Editing a nanobody against a Sphingomonas DUF4440 protein

The target is a DUF4440 domain-containing protein from Sphingomonas, possibly just one domain of it. The site of interest spans helices, strands and loops, and mixes hydrophobic side chains with charged ones.

Target sequence: MSLALLLGALVALSPADTEQAKVLATIDAAFAGITARDSAAIAAQLRVTGTATVIMEKPDGTRTVRNVPLAAWAEASPGTEHYEERMIAPEVRVEGEMASVWGPYTFAIDGTVRHCGFQHFDLVREAGQWKIQNVTWSVRTAGCPPK

Starting nanobody: DVQLVESGGGLVQAGGSLRLSCAASGFTISSSRMYWGRQAPGKGREWVSGIDYDKGTTAYASSVKGRFTISRDNAKNTLYLQMNNLKPEDTALYYCVKPEGDDDYHGVLAWEFAYWGQGTQVTVSS

Co-folded model of the target and the binder:
Amino acid sequence: MSLALLLGALVALSPADTEQAKVLATIDAAFAGITARDSAAIAAQLRVTGTATVIMEKPDGTRTVRNVPLAAWAEASPGTEHYEERMIAPEVRVEGEMASVWGPYTFAIDGTVRHCGFQHFDLVREAGQWKIQNVTWSVRTAGCPPK
Amino acid sequence: DVQLVESGGGLVQAGGSLRLSCAASGFTISSSRMYWGRQAPGKGREWVSGIDYDKGTTAYASSVKGRFTISRDNAKNTLYLQMNNLKPEDTALYYCVKPEGDDDYHGVLAWEFAYWGQGTQVTVSS
């Protein structure tokens, strides 16, 4: 294909669009680590220090909140079931060396969504790489979208 | 009510063996993922081993793999940890752990939103 044809079809991504894609790639790599049950692969996407905060929403309306070191988010569970975590059309914001990702997510086990909620990631760019600084998410079992 | 009662801890010389038991009540052990965890003095909690639903897949921390074996007896509703070739660094309070609901990928729900027994002390002398 000639360069002229490619220029007619190519719209150069803005620097912000490129950084948004890199931010999402960090999150996707962490999710791939979850699927692989590879704690080291997940941890590679995280800053050394940070926070993981989970809100468990039970069907009876009770809510339990836990706050743990970010490293605990990287811990793999035992088993061989196929895990799949996925965000749905997340909102990404980037400014300089900081980023935020917000959106709904699903967690599937062997192709069946088992829980869902909303996730928020704080990210920092450090030495040219986006790393997760904090993750906050809710967990519910009712009203989850299908896979 | 979910109850988990660990037993079988004790003092043992390095190279020795112990078998831990966890008597479970309030749920059917074969319908839940089950874990063993431990906490050494002044350290955080460390997961040791897990067994998924049914008779299925087991997993081990690299520090215990090949030396420890998780198992369960569904008829007795009891979880076991066979510990062989014990080392001083295995000294810890050992806990039986049942996740509150279905396990989740983050480990946090399997760990922070779990029922824990009172623990059984294992002390390995050099």

Residues are numbered sequentially along each chain, without an antibody scheme. All structures and outcomes here are model predictions, untested by experiment. The starting nanobody, which the model cannot place reliably on the target, is the current lead until a candidate improves on it.

1. What does G107A, in the binder's CDR3, do? The modelled interaction gets stronger. The nanobody now settles into a position where A107 makes a backbone-to-backbone hydrogen bond with target E75. Glycine could offer the same backbone atoms, so alanine may help by making the loop less flexible. This candidate becomes the current lead.

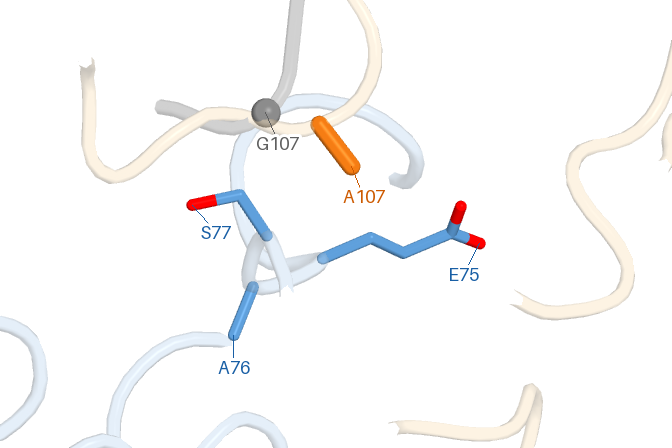
G107A beside target E75, A76 and S77, with old side chains in gray, new ones in orange and target residues in blue throughout the close-ups. Each close-up shows one of several predicted models, with close polar atoms joined by dashes; only those that persist from model to model count as bonds in the text.

2. How does Y35I in CDR1 fare? Predicted binding is weaker. The tyrosine rests against target P78, and with isoleucine the model finds no dependable placement. Aromatic rings stack well on proline, which a branched side chain may be unable to imitate.

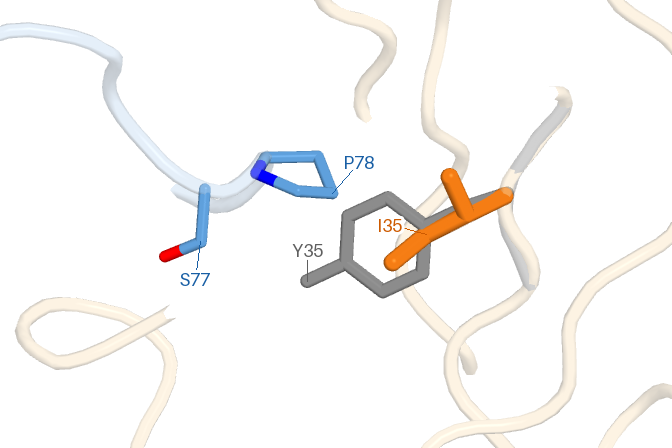
Y35I near target S77 and P78, with the variant laid onto the earlier pose.

3. What about R33F, Y105L and L109K together? This candidate is far less likely to bind, by the model, and its placement is uncertain. In the current lead, binder R33 forms a salt bridge with target E81, binder Y105 nestles among target I34, I42, Y83 and F107 while hydrogen bonding to S39, and binder L109 touches target V54. Phenylalanine removes a charge, leucine removes a ring and hydroxyl, and lysine brings charge to a hydrophobic contact. Any of these could be responsible.

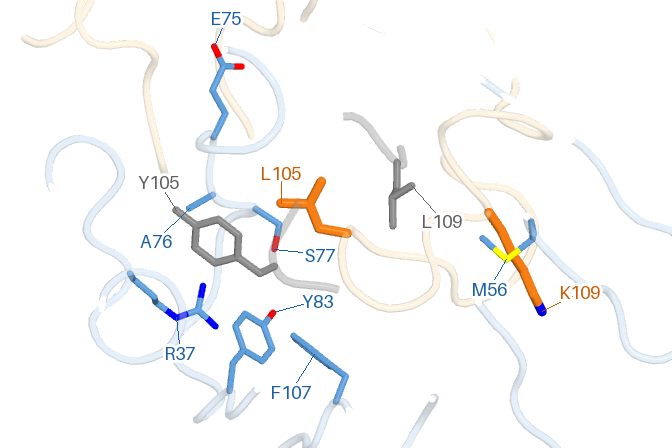
Y105L and L109K laid onto the earlier pose, with target residues including M56, Y83 and F107.

4. And Y35D? It is predicted to be harmful, leaving no clear binding position. Short, charged aspartate has little surface to offer target P78, where the tyrosine lies, so lost packing is a plausible cause.

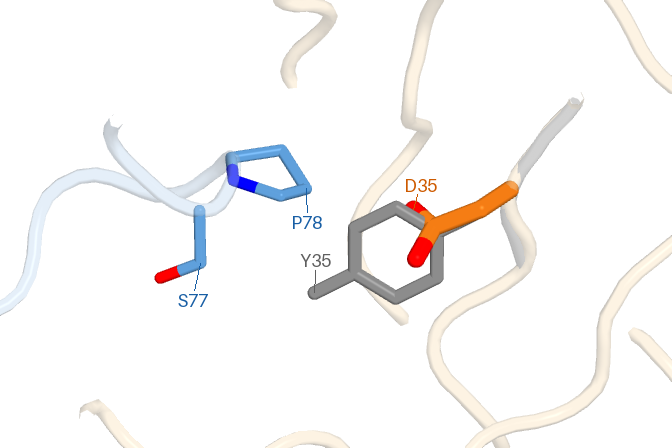
Y35D near target S77 and P78, superimposed on the earlier pose.

5. What follows from combining D104N, L109K and E112K? The modelled interaction gets much weaker, and the pose becomes unreliable. Binder D104 meets target S77 through its backbone, which asparagine could also do. But lysine again replaces the leucine against target V54, and E112K turns a salt-bridge partner of target R66 into a like charge. Repulsion is plausible, though the edits cannot be separated.

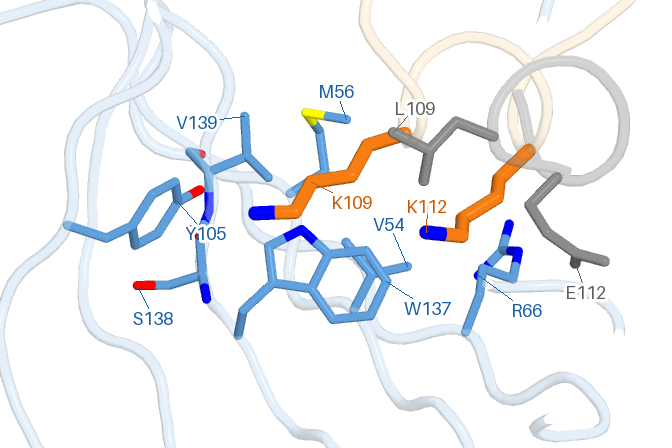
L109K and E112K laid onto the earlier pose, with target residues including V54, M56 and R66.

6. How do D103V, A107R and L109G do as a set? Predicted binding is weaker, with no settled placement. Valine cannot make binder D103's side-chain hydrogen bond to target Y83, arginine adds bulk where the backbone meets target E75, and glycine has no side chain for target V54. Which matters most is unknown.

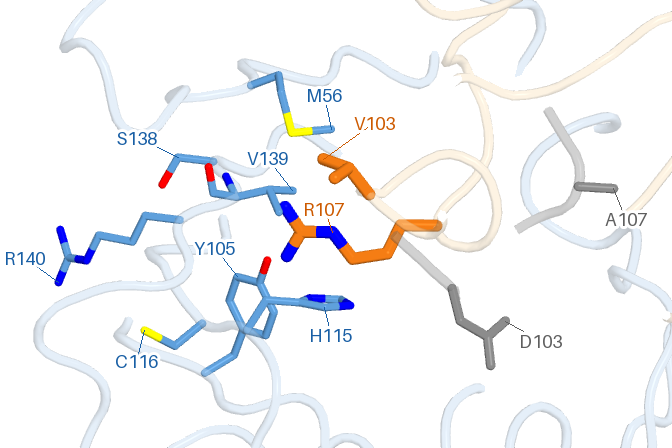
A107R and D103V laid onto the earlier pose, with target residues including M56, H115 and V139.

7. What happens with Y35F? It is predicted to be harmless, though no real improvement. Phenylalanine lies against target P78 as tyrosine does, suggesting that the ring matters and the hydroxyl is dispensable. The current lead keeps Y35.

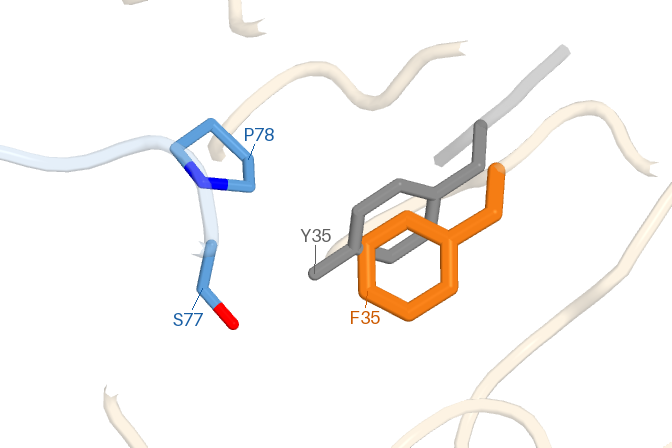
Y35F beside target S77 and P78.

8. Where do D103G, Y105M and L109G take the design? Predicted binding is much weaker, and the model cannot place the nanobody with confidence. The glycines remove the side chains that meet target Y83 and V54, while methionine replaces the ring lying among target I34, Y83 and F107. Lost packing and a looser loop may both contribute.

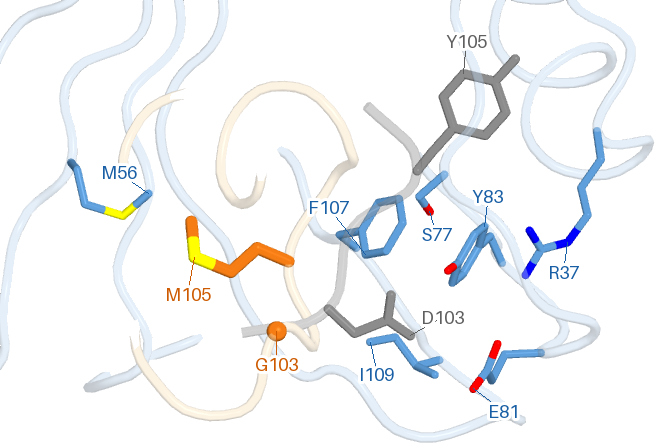
Y105M and D103G laid onto the earlier pose, with target residues including E81, Y83 and F107.

9. What does Y35L do? The modelled interaction gets weaker, and no reliable pose remains. Leucine is hydrophobic but lacks the flat face that tyrosine presents to target P78. With isoleucine and aspartate also worse, and phenylalanine tolerated, this position appears to need an aromatic ring.

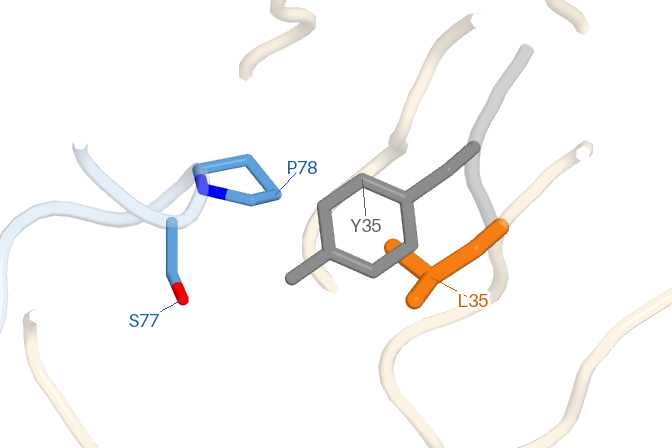
Y35L near target S77 and P78.

10. How about Y105H alone? It is predicted to be very harmful, and the placement becomes doubtful. Histidine keeps a ring, but a smaller, more polar one. It probably cannot match the tyrosine's packing on target I34, I42, Y83 and F107, or reach S39 for the hydrogen bond.

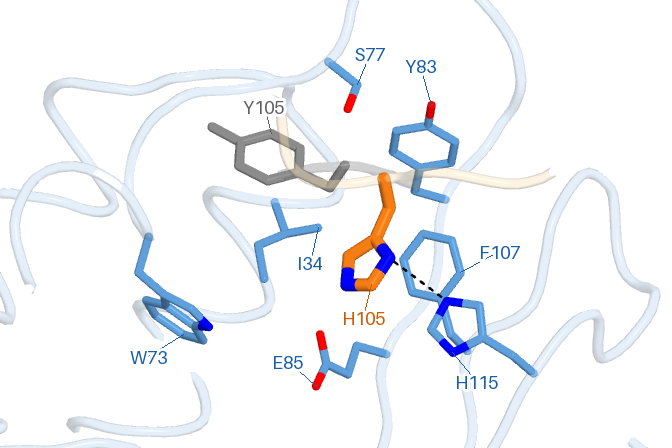
Y105H among target residues including I34, W73, Y83 and F107.

11. What comes of R33K in CDR1? Predicted binding is stronger. Like arginine, lysine pairs with target E81, packs against P78 and hydrogen bonds to Y83 and the P78 backbone, although the bond to S77 goes and the like-charged R37 stays close. Elsewhere, binder D102 gains packing on target R114, and the backbone of binder D104 bonds to target Y83. The slimmer side chain may let CDR3 settle better. K33 joins A107 in the current lead.

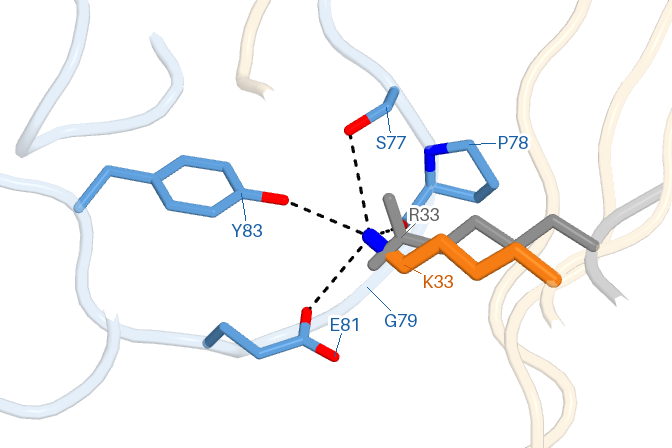
R33K beside target S77, P78, G79, E81 and Y83.

12. What is the effect of E112V? The candidate is less likely to bind, by the model. Valine gives up the salt bridge with target R66 and touches V68 instead, and the pose shifts. Binder F113 gains packing on target V54 and R66, but binder D102 leaves target R114 and binder D103 loses its bond to target Y83. The polar losses seem to outweigh the new packing.

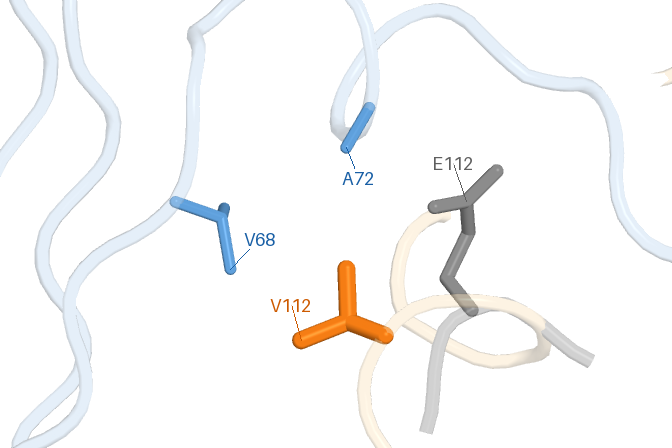
E112V near target V68 and A72, with the old binder laid onto the new pose.

13. And L109Y? The modelled interaction gets weaker. Leucine touches target V54, whereas tyrosine also reaches M56 and V139, and binder F113 gains packing too. However, the D102 packing and D104 backbone bond that arrived with K33 disappear. The larger ring may displace the rest of the loop, so extra local contact need not help.

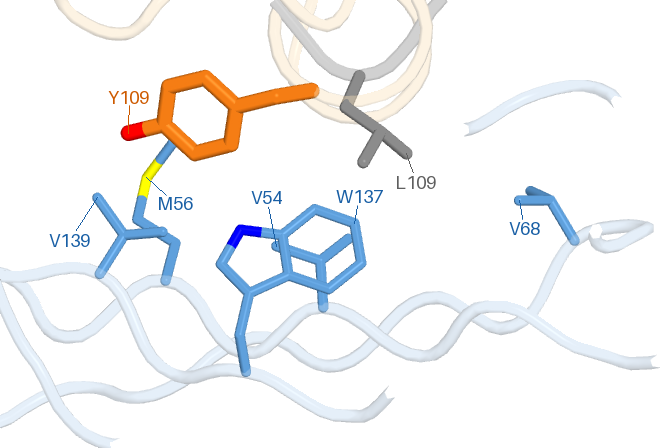
L109Y among target V54, M56, V68, W137 and V139.

14. What do H106R, L109T and E112V do together? Predicted binding is much stronger, in a shifted pose. Binder H106 lay against target W73; arginine keeps the hydrogen bond to that backbone and packs on target I34, Y83 and F107, where binder Y105 used to sit. Its long side chain can lie along hydrophobic surfaces while its tip bonds. Binder T109 leaves target V54 and only grazes M56, W137 and V139, while binder V112 packs on target R66 and makes a backbone hydrogen bond to it. The salt bridges to target R66 and R114 are lost, but binder T57 gains a bond to the backbone of target G79. Since E112V alone was harmful in the model, the gain appears to depend on its companions, though neither is isolated. All three edits enter the current lead.

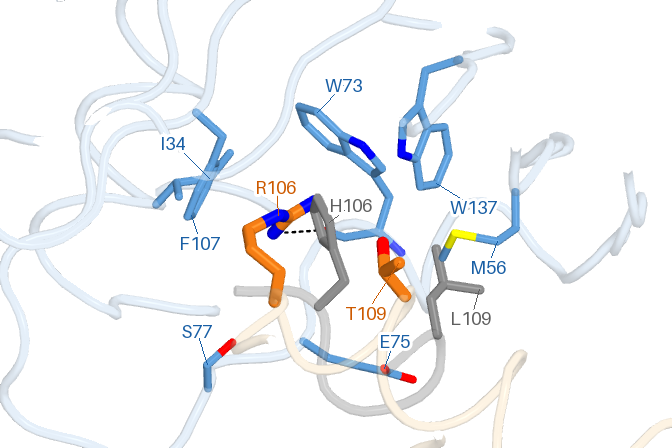
H106R and L109T among target residues including I34, M56, W73, F107 and W137.

15. How does S32Y in CDR1 turn out? It is predicted to be very harmful. Neither serine nor tyrosine keeps in contact with the target, yet binder Y35 loses target P78 and binder W111 loses target E75, while binder D103 gains a salt bridge with target R114. The bulky ring may disturb the neighbouring loops indirectly.

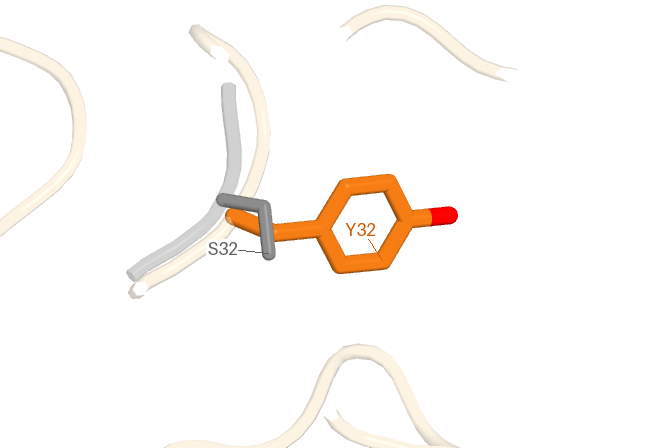
S32Y, with no target residue close enough to draw.

16. What about Y105S? The modelled interaction gets much weaker. In the shifted pose, the tyrosine packs on target M56, H115 and V139, whereas serine merely brushes target Y83, F107 and H115. Binder D104 also trades its hold on target Y83 for a salt bridge with R114. As with histidine earlier, a smaller, more polar side chain seems unable to fill the space.

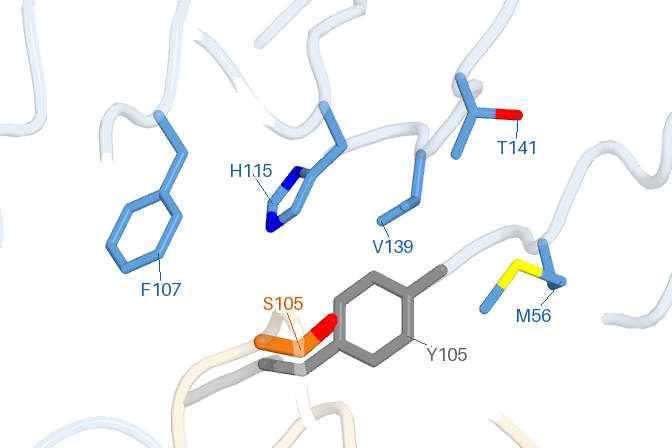
Y105S among target M56, F107, H115, V139 and T141.

17. What results from F113L? This candidate is far less likely to bind, by the model. Phenylalanine spreads across target V54, M56, T64 and R66. Leucine keeps V54, picks up V68 and takes over the backbone bond to R66 from binder V112, but no longer packs on M56, T64 or R66. A broad ring probably covers these strands better.

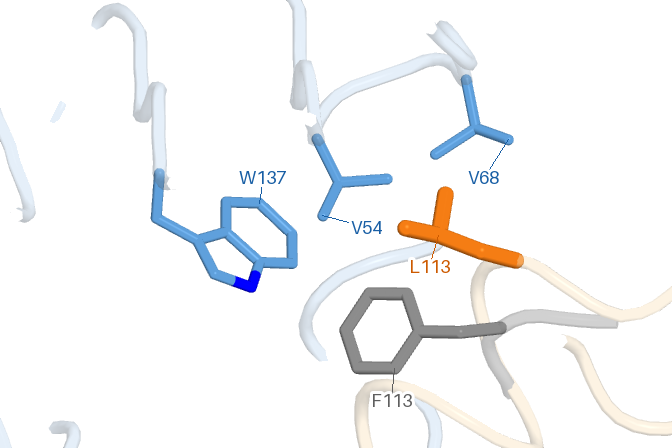
F113L near target V54, V68 and W137, with the old binder laid onto the new pose.

18. What does I29F in CDR1 do? Predicted binding is stronger, and this candidate becomes the current lead. Neither side chain makes lasting contact with the target, so the contacts do not explain the gain. Phenylalanine might support CDR1 from within, but that is conjecture.

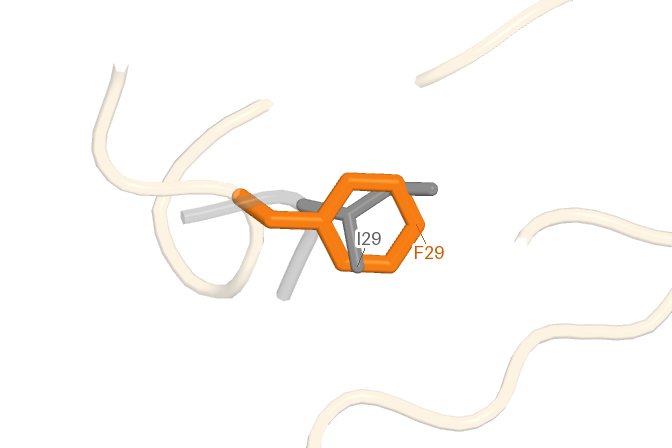
I29F, with no target residue near enough to show.

The best design overall carries I29F, R33K, H106R, G107A, L109T and E112V. It is far more likely to bind than the start, by the model, and its interface is predicted with confidence.

Final nanobody: DVQLVESGGGLVQAGGSLRLSCAASGFTFSSSKMYWGRQAPGKGREWVSGIDYDKGTTAYASSVKGRFTISRDNAKNTLYLQMNNLKPEDTALYYCVKPEGDDDYRAVTAWVFAYWGQGTQVTVSS

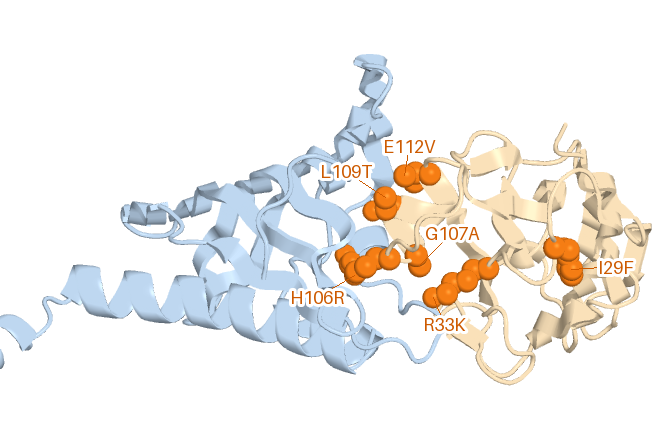
The final complex, with the target pale blue, the binder pale orange and side chains that differ from the start as orange spheres.

So what does this target want? The predictions favor a CDR3 that covers its hydrophobic surface with large side chains: binder Y105 on target M56, H115 and V139, and binder F113 on target V54, M56, T64 and R66. Binder R106 lies on target I34, Y83 and F107 and accompanies T109 and V112, a set supported only as a whole. Binder V108 and W111 add packing near target W73 and E75, though neither was varied.

At the target loop from S77 to E81, the predictions favor alanine over glycine at binder position 107, an aromatic ring at 35 against target P78, and lysine at 33 to pair with target E81. Away from the interface, they prefer phenylalanine at 29. They argue against shrinking 105 or 113, removing the ring at 35, placing tyrosine at 32 or 109, and giving up the glutamate at 112 on its own.